Researcher: The target is a TonB C-terminal domain-containing protein from a Planctomycetaceae bacterium: MKPYVGLTLLIVGTASLASAGESPAFKVIEVQQTGGFAGVNITYRITPDGEYTRKSRQGTVKGKLDAKQTKTLANAVTAINWEKLPAKLHDPNVADDFVYEMHFIIGEKTHRVTADGTVARKNAYLKPILMTLFKIQRMPVK

The starting design is a 65-residue minibinder: NEFDGLSPGEKRDKIIDLLQDIDTEIDPLKFLLESENKSDEDKDFMFLLIYLITMNTISIIQILQ

A model of the two together, with the target as the first chain:
Amino acid sequence: MKPYVGLTLLIVGTASLASAGESPAFKVIEVQQTGGFAGVNITYRITPDGEYTRKSRQGTVKGKLDAKQTKTLANAVTAINWEKLPAKLHDPNVADDFVYEMHFIIGEKTHRVTADGTVARKNAYLKPILMTLFKIQRMPVK
Amino acid sequence: NEFDGLSPGEKRDKIIDLLQDIDTEIDPLKFLLESENKSDEDKDFMFLLIYLITMNTISIIQILQ
């Protein structure tokens, strides 16, 4: 029995198991942004490959985040401690704020967070999520 | 101007769209203004936001003329 044949098969199997053990940081992120002074209602949907849609009264925009933005978003979602992040982040002293209703679909779970814009901008977990949305908001309609 | 072909209803709808665009441009500007250490990318984004607010405001003025 030649030992290198057995090692080769184990190496291939180990590499396959390591690859099969990797999963995306999320399945889908869905966000509804409502409010402001002009009555904004925008819906965002982002998949782990960086593909996105943005729907507003002006229509639907489809696009793709670049590789850096896609990785930044995946890292941001992975960094969320769901035990520490409240499901609702609200500041009753701010008028005409945006409200972000966020659904993070991760495996078989959906994590729901509703956050006012002022609170979300200051939250360490939500800041990078909002920054991604700000970039998507500026993508032109094709 | 580029809005002269719009009906009165279309002009009102366009103004609402421009106001909503300005509304969504202000929020990231607030976020960036609150940042202590701005990268060159952050500064470029701030200037883009200011430019967009300005151009959207000019568009509203043109519709109302």

Where do they meet?

Modeller: The binder's first helix runs from target Arg57 and Gln58, past the target's Gly36 to Val40 loop, to its aromatic Phe98, Tyr100 and Phe134 and basic Arg121 and Lys127. The second helix meets target Phe134, Lys135 and Arg138. Every structure, gain, loss and neutral effect here is a computational estimate, not a measurement.

Researcher: With the starting design as the reference, what does D27S/F45Y do?

Modeller: Binder Asp27, in the first helix, touches target Phe98 and Phe134, hydrogen-bonds to Tyr100 and pairs with Arg121. Binder Phe45, in the second, lies against target Phe134, Lys135 and Arg138. The variant is computed to be neutral, so the reference stays. Of those partners, serine keeps only Phe98 and tyrosine only Arg138, while binder Thr24 gains target Gln137. The contacts don't explain why the losses are tolerated.

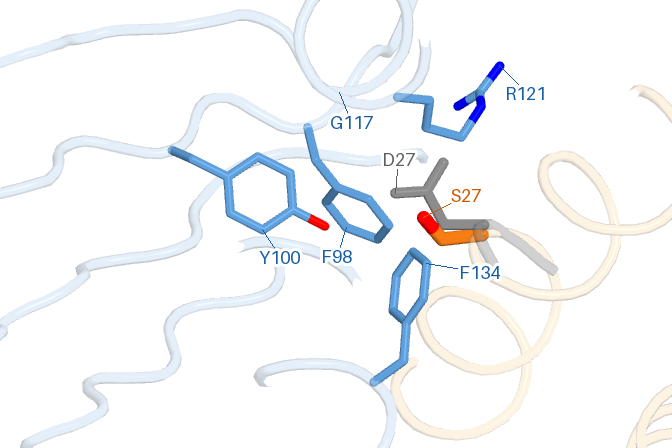
D27S beside target Phe98, Tyr100, Arg121 and Phe134, with the old side chain gray, the new one orange and target residues blue. These views use one predicted model apiece and draw its polar contacts as dashes; a bond that most other predictions lack is treated as absent in the text.

Researcher: What about P28A?

Modeller: Binder Pro28, in the first helix, rests on target Phe134. The modelled interface deteriorates sharply. Alanine still touches Phe134, but binder Asp23 loses target Val40, and binder Lys30 loses target Arg121. Proline may shape the helix so that residues on either side reach their partners.

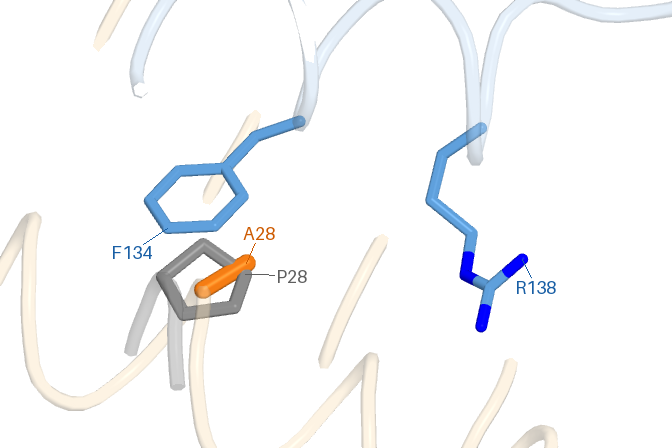
P28A with target Phe134 and Arg138.

Researcher: And D23N/L49N?

Modeller: Binder Asp23, in the first helix, nestles against the target's loop and Phe98, hydrogen-bonding to the backbone of Phe37 and Ala38. Binder Leu49, in the second, only grazes target Arg138. The pair is expected to enhance affinity and becomes the reference. Asn23 keeps the aspartate's contacts, and Asn49 hydrogen-bonds to Arg138. An amide plausibly suits arginine's polar tip better than leucine does, but neither mutation can be credited alone.

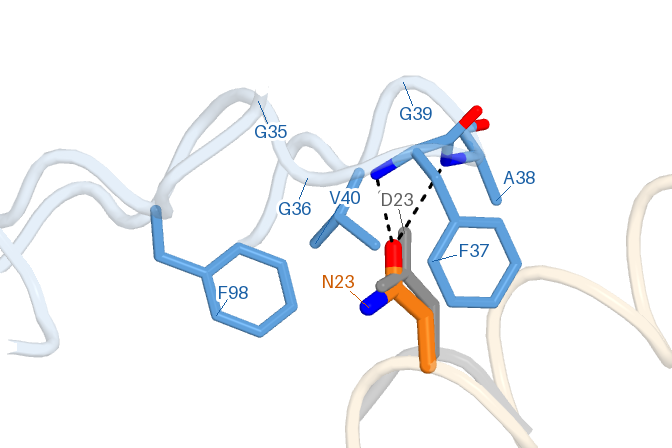
D23N with target Gly35 through Val40 and Phe98.

Researcher: How does F47K fare?

Modeller: Binder Phe47, in the second helix, has no lasting target contact. Predicted affinity is about the same, and the reference stands. Binder Leu32 picks up target Met131, but the lysine finds no partner, probably because it lies outside the interface.

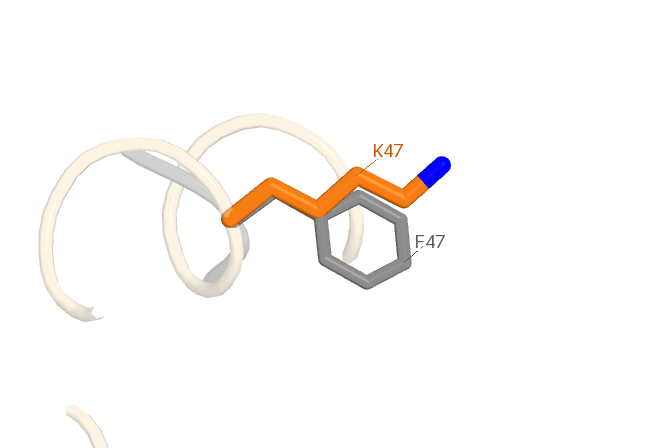
F47K, with no target residue near enough to draw.

Researcher: What happens with S35D?

Modeller: Binder Ser35, in the loop between the helices, has no consistent partner on the target. The mutation is computed to be neutral and is not kept. Aspartate forms a salt bridge with target Lys127, and binder Phe31 gains target Leu130. A charge pair on a loop may barely repay the cost of displacing water.

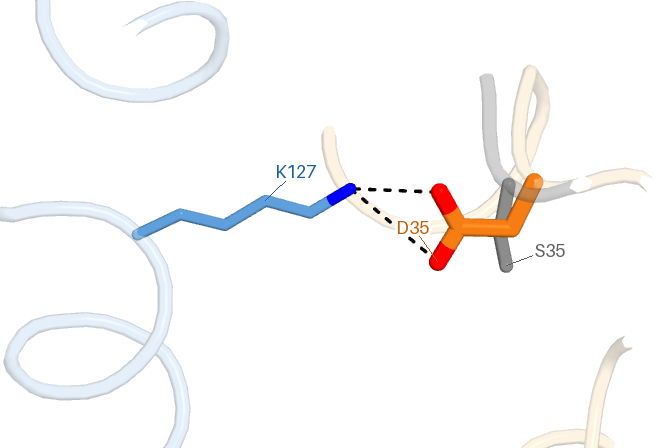
S35D with target Lys127.

Researcher: What about E34L/F45M?

Modeller: Binder Glu34, in the loop, brushes target Arg121 and Lys122, while binder Phe45 covers target Phe134, Lys135 and Arg138. Together the mutations are expected to reduce affinity. Leucine makes no stable contact, and methionine touches target Met131 and Arg138. Binder Thr24 loses its hydrogen bonding to Arg138, and binder Asp27 loses target Phe134. Removing the aromatic ring may loosen this patch, though the leucine could also contribute.

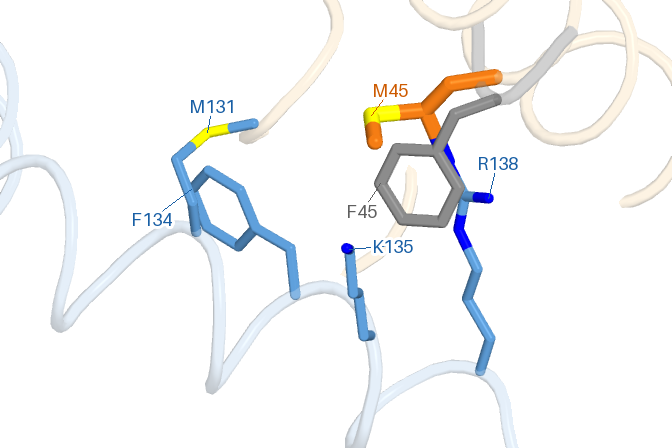
F45M with target Met131, Phe134, Lys135 and Arg138.

Researcher: And D27E?

Modeller: In the reference, binder Asp27 touches target Phe98 and Phe134 and pairs with Arg121. The modelled interface improves, making this variant the reference. Glutamate keeps both phenylalanines and adds packing and a hydrogen bond with target Tyr100, although it gives up the salt bridge and sits near the like charge of target Asp97. Binder Phe31 gains target Ala120 and Leu130 and a backbone hydrogen bond with Lys127, while binder Ile26 loses target Phe37. The extra length probably fits the aromatic patch better.

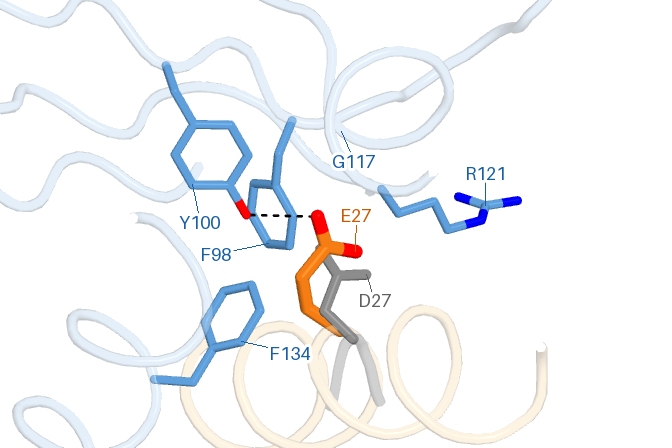
D27E with target Phe98, Tyr100, Arg121 and Phe134.

Researcher: What does D40K do?

Modeller: Binder Asp40, in the second helix, does not engage the target. Expected affinity holds level, so the reference stays. Lysine is equally unengaged, suggesting that the charge is too distant to matter.

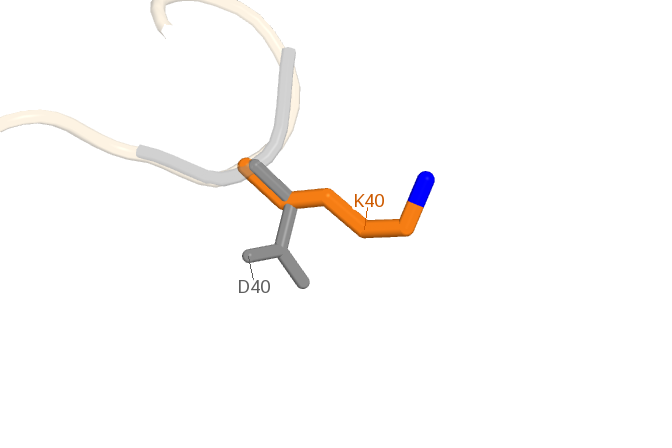
D40K, with no target residue close enough to show.

Researcher: How about K38P?

Modeller: Binder Lys38 sits in the loop without a regular target partner. The modelled interface is essentially unchanged, as is the reference. Proline makes no contact either, and the loop apparently accommodates its rigidity.

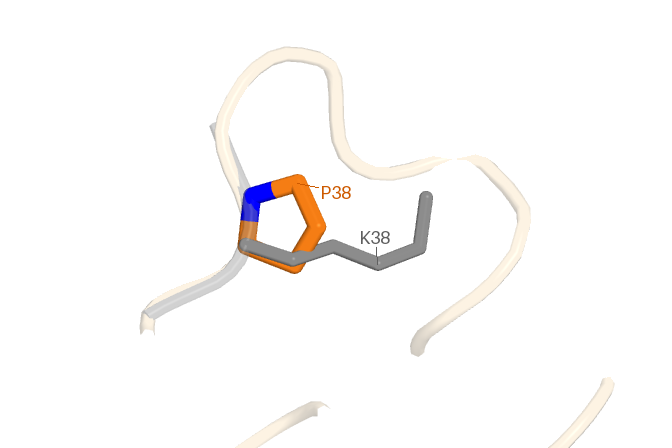
K38P, with no target residue within drawing range.

Researcher: And Q20Y/I26L?

Modeller: Both lie in the binder's first helix. Gln20 hydrogen-bonds to the backbone of target Ala38 and Gly39 and touches Ala38 and Val40; binder Ile26 skims target Phe37. This variant is computed to be unfavorable. Tyrosine lies against target Val40, Ile42, Ser56 and Arg57 and bonds to the Asn41 backbone, while leucine settles on Phe37. Binder Asp13 loses its bonds to Arg57, and binder Thr24 its bond to target Arg138. The bulky ring may disturb these polar contacts, but its effect cannot be separated from the leucine's.

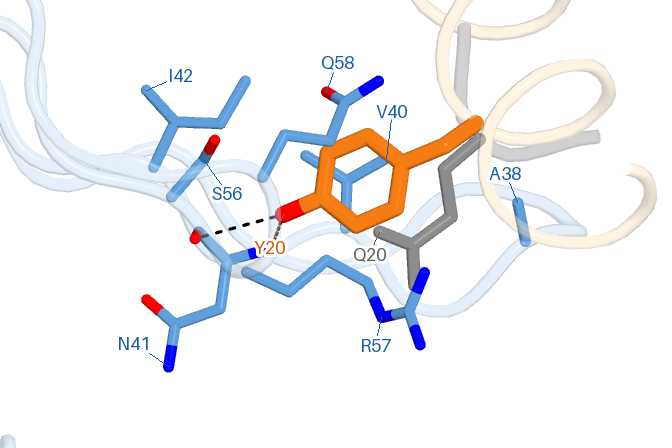
Q20Y with target Ala38, Val40, Asn41, Ile42 and Arg57.

Researcher: What happens with K30R?

Modeller: Binder Lys30, in the first helix, leans on target Arg121. No real change in affinity is expected, and the reference remains. Arginine pairs with target Asp97 and hydrogen-bonds to Thr118, and binder Ile26 regains target Phe37. Repulsion from nearby Arg121 may cancel those gains.

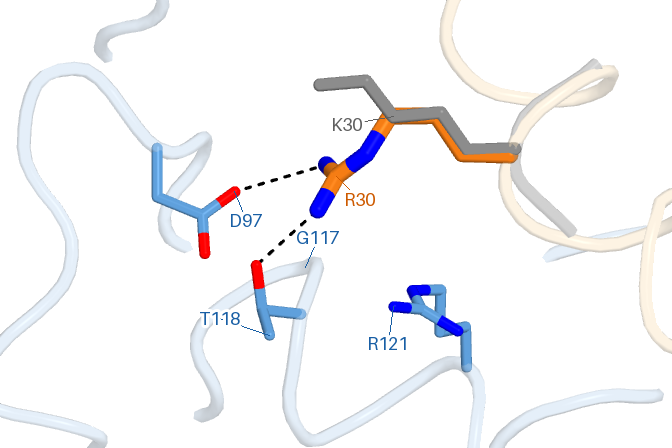
K30R with target Asp97, Thr118 and Arg121.

Researcher: What about N23I?

Modeller: Binder Asn23 touches target Gly36, Phe37, Ala38 and Phe98, hydrogen-bonding to the Phe37 and Ala38 backbone. The modelled interface deteriorates. Isoleucine keeps the packing and adds target Val40, but its side chain cannot hydrogen-bond. The target's loop seems to need a polar partner, which both aspartate and asparagine provide.

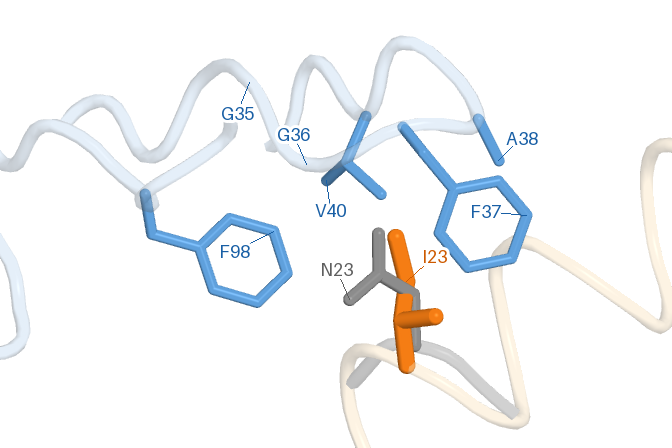
N23I with target Gly36, Phe37, Ala38, Val40 and Phe98.

Researcher: And E34Q?

Modeller: Binder Glu34 forms a salt bridge with target Arg121 in this reference. The mutation is computed to be neutral and is not adopted. Glutamine still rests against Arg121, so the charge itself appears dispensable.

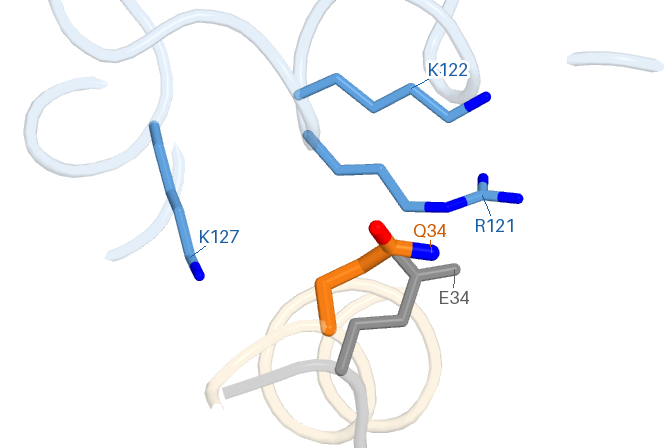
E34Q with target Arg121, Lys122 and Lys127.

Researcher: How does N49Q fare?

Modeller: Binder Asn49 hydrogen-bonds to target Arg138. Predicted affinity hardly moves, leaving the reference in place. Glutamine has no persistent contact, and binder Phe45 also loses Arg138. That suggests the asparagine's hydrogen bond is not essential.

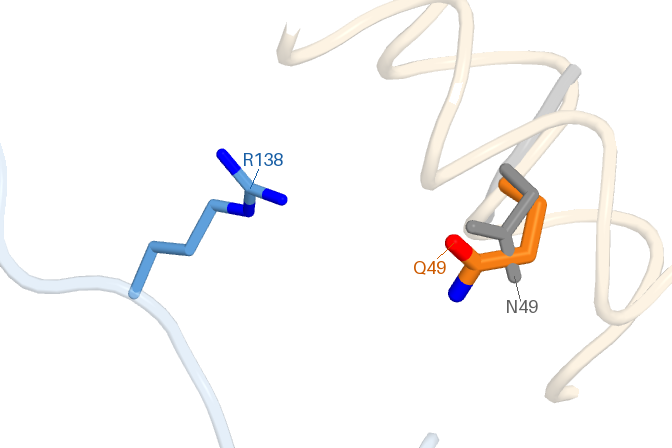
N49Q with target Arg138.

Researcher: What does T24Y do?

Modeller: Binder Thr24, in the first helix, touches target Val40 and hydrogen-bonds to Arg138. The mutation is expected to reduce affinity. Tyrosine reaches target Gln33, Ile42, Phe134 and Arg138, and bonds to target Tyr44 instead. The broader contact probably fails to replace a small side chain's hydroxyl placed next to Arg138.

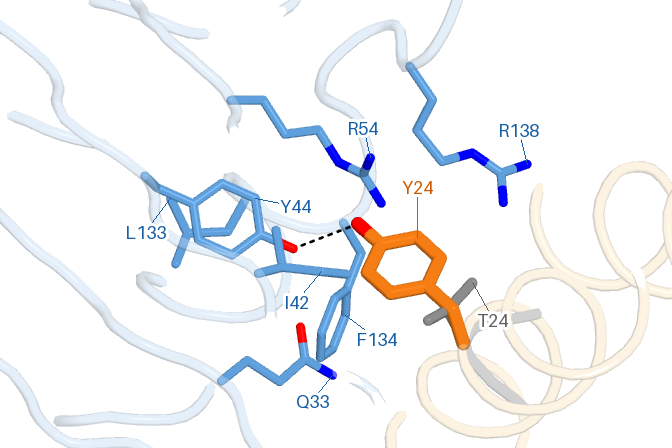
T24Y with target Gln33, Ile42, Tyr44, Phe134 and Arg138.

Researcher: What about E27M/F31D?

Modeller: Binder Glu27 sits among target Phe98, Tyr100 and Phe134, bonding to the tyrosine. Binder Phe31, a helical turn along, contacts target Ala120, Arg121, Lys127, Leu130, Met131 and Phe134. The pair is computed to be strongly unfavorable, and the binder shifts on the target. Methionine touches Phe98 and makes a backbone hydrogen bond with Arg121; aspartate pairs with Arg121 and touches target Lys122. Losing both the ring's hydrophobic packing and the Tyr100 bond is a likely cause, with each mutation's share unknown.

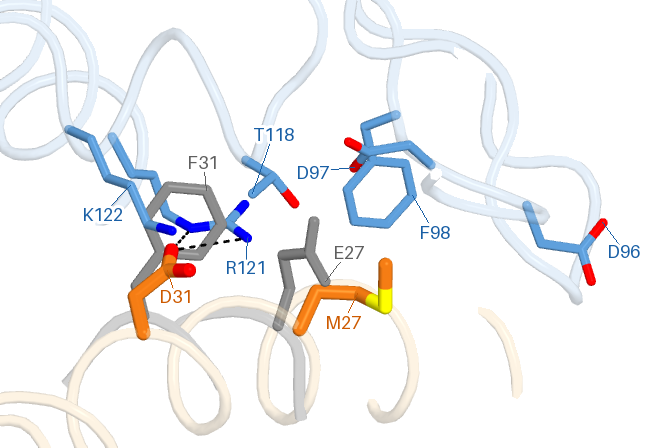
E27M/F31D with target Asp97, Phe98, Arg121 and Lys122, the old binder overlaid on the new pose.

Researcher: And D13F/E27S?

Modeller: Binder Asp13, early in the first helix, holds target Arg57 through a salt bridge and a backbone hydrogen bond, while binder Glu27 occupies the target's aromatic patch. The modelled interface deteriorates greatly. Phenylalanine merely rests on Arg57, and serine touches only target Phe134. Binder Ile16 loses Arg57, and binder Thr24 its bond to target Arg138. Two polar anchors probably weaken at once. Serine was tolerated in D27S/F45Y, though there it replaced aspartate, so the blame cannot be divided.

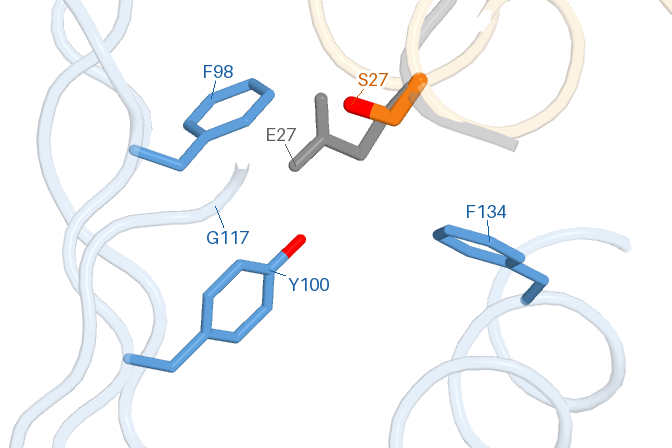
E27S with target Phe98, Tyr100 and Phe134.

Researcher: What happens with T24V?

Modeller: Binder Thr24 has its contact with target Val40 and its hydrogen bond to Arg138. Valine is computed to be unfavorable. It keeps Val40 and adds target Gln137, but the hydrogen bond disappears, and binder Glu27 trades target Tyr100 for Arg121. Since valine is about threonine's size, the missing hydroxyl is the likely cause.

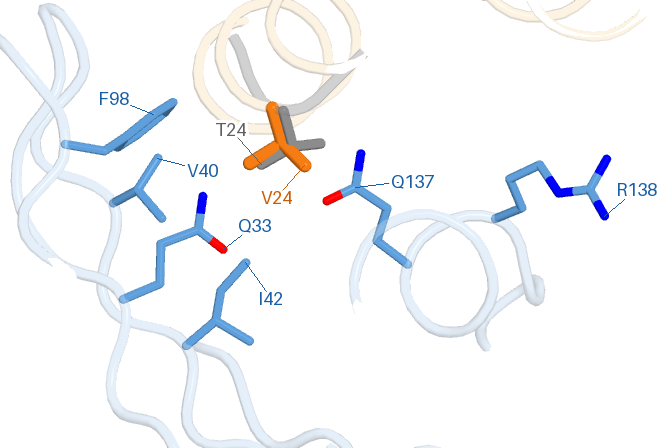
T24V with target Val40, Gln137 and Arg138.

Researcher: How about K30M?

Modeller: Binder Lys30 lies against target Arg121. The modelled interface holds steady, and the reference stays. Methionine keeps that contact, and binder Glu34 gains target Lys122. With lysine, arginine and methionine faring alike, a long side chain seems sufficient, charged or not.

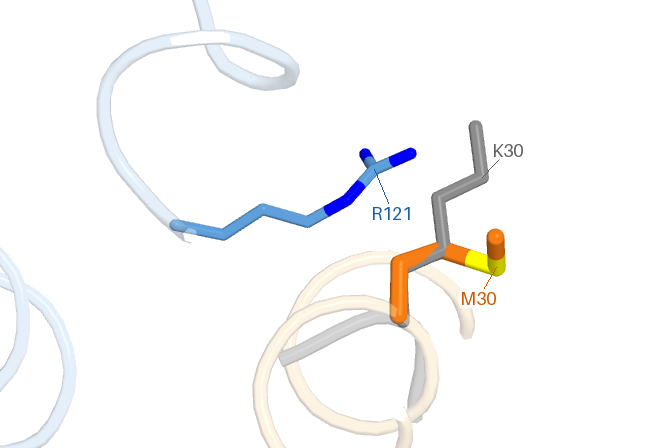
K30M with target Arg121.

Researcher: Which design comes out best overall?

Modeller: The one carrying D23N/D27E/L49N, which has a confidently modelled interface and is expected to enhance affinity greatly over the start: NEFDGLSPGEKRDKIIDLLQDINTEIEPLKFLLESENKSDEDKDFMFLNIYLITMNTISIIQILQ

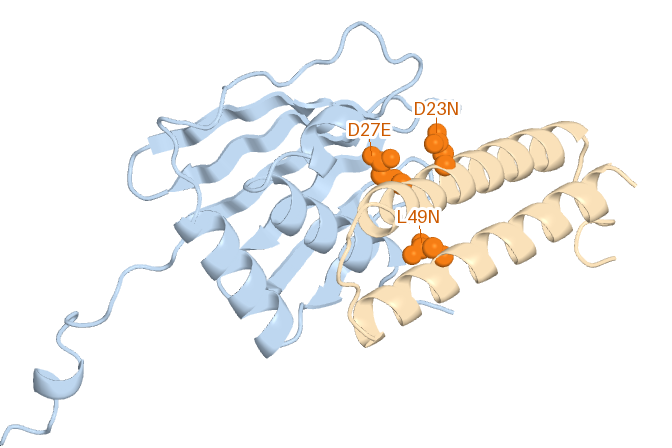
The whole final complex, with the target pale blue, the binder pale orange and the side chains changed by D23N/D27E/L49N as orange spheres.

Researcher: What does this target want from a binder?

Modeller: The predictions favor a first helix with well-placed polar groups: asparagine at 23 for the target's loop backbone, threonine at 24 for target Arg138, and glutamate at 27 to reach target Tyr100. They also favor keeping proline at 28. Less directly, since the evidence comes from paired mutations, they support binder Asp13 by target Arg57, binder Gln20 by the loop, and aromatic rings at binder positions 31 and 45 around target Met131 and Phe134.

Binder positions 30, 35, 38, 40 and 47 tolerate the replacements tried, and 34 and 49 accept glutamine. The predictions argue against trading the central hydrogen-bonding side chains for hydrophobic or bulky ones, even when packing increases, and show no clear reward for extra salt bridges at the edge of the site.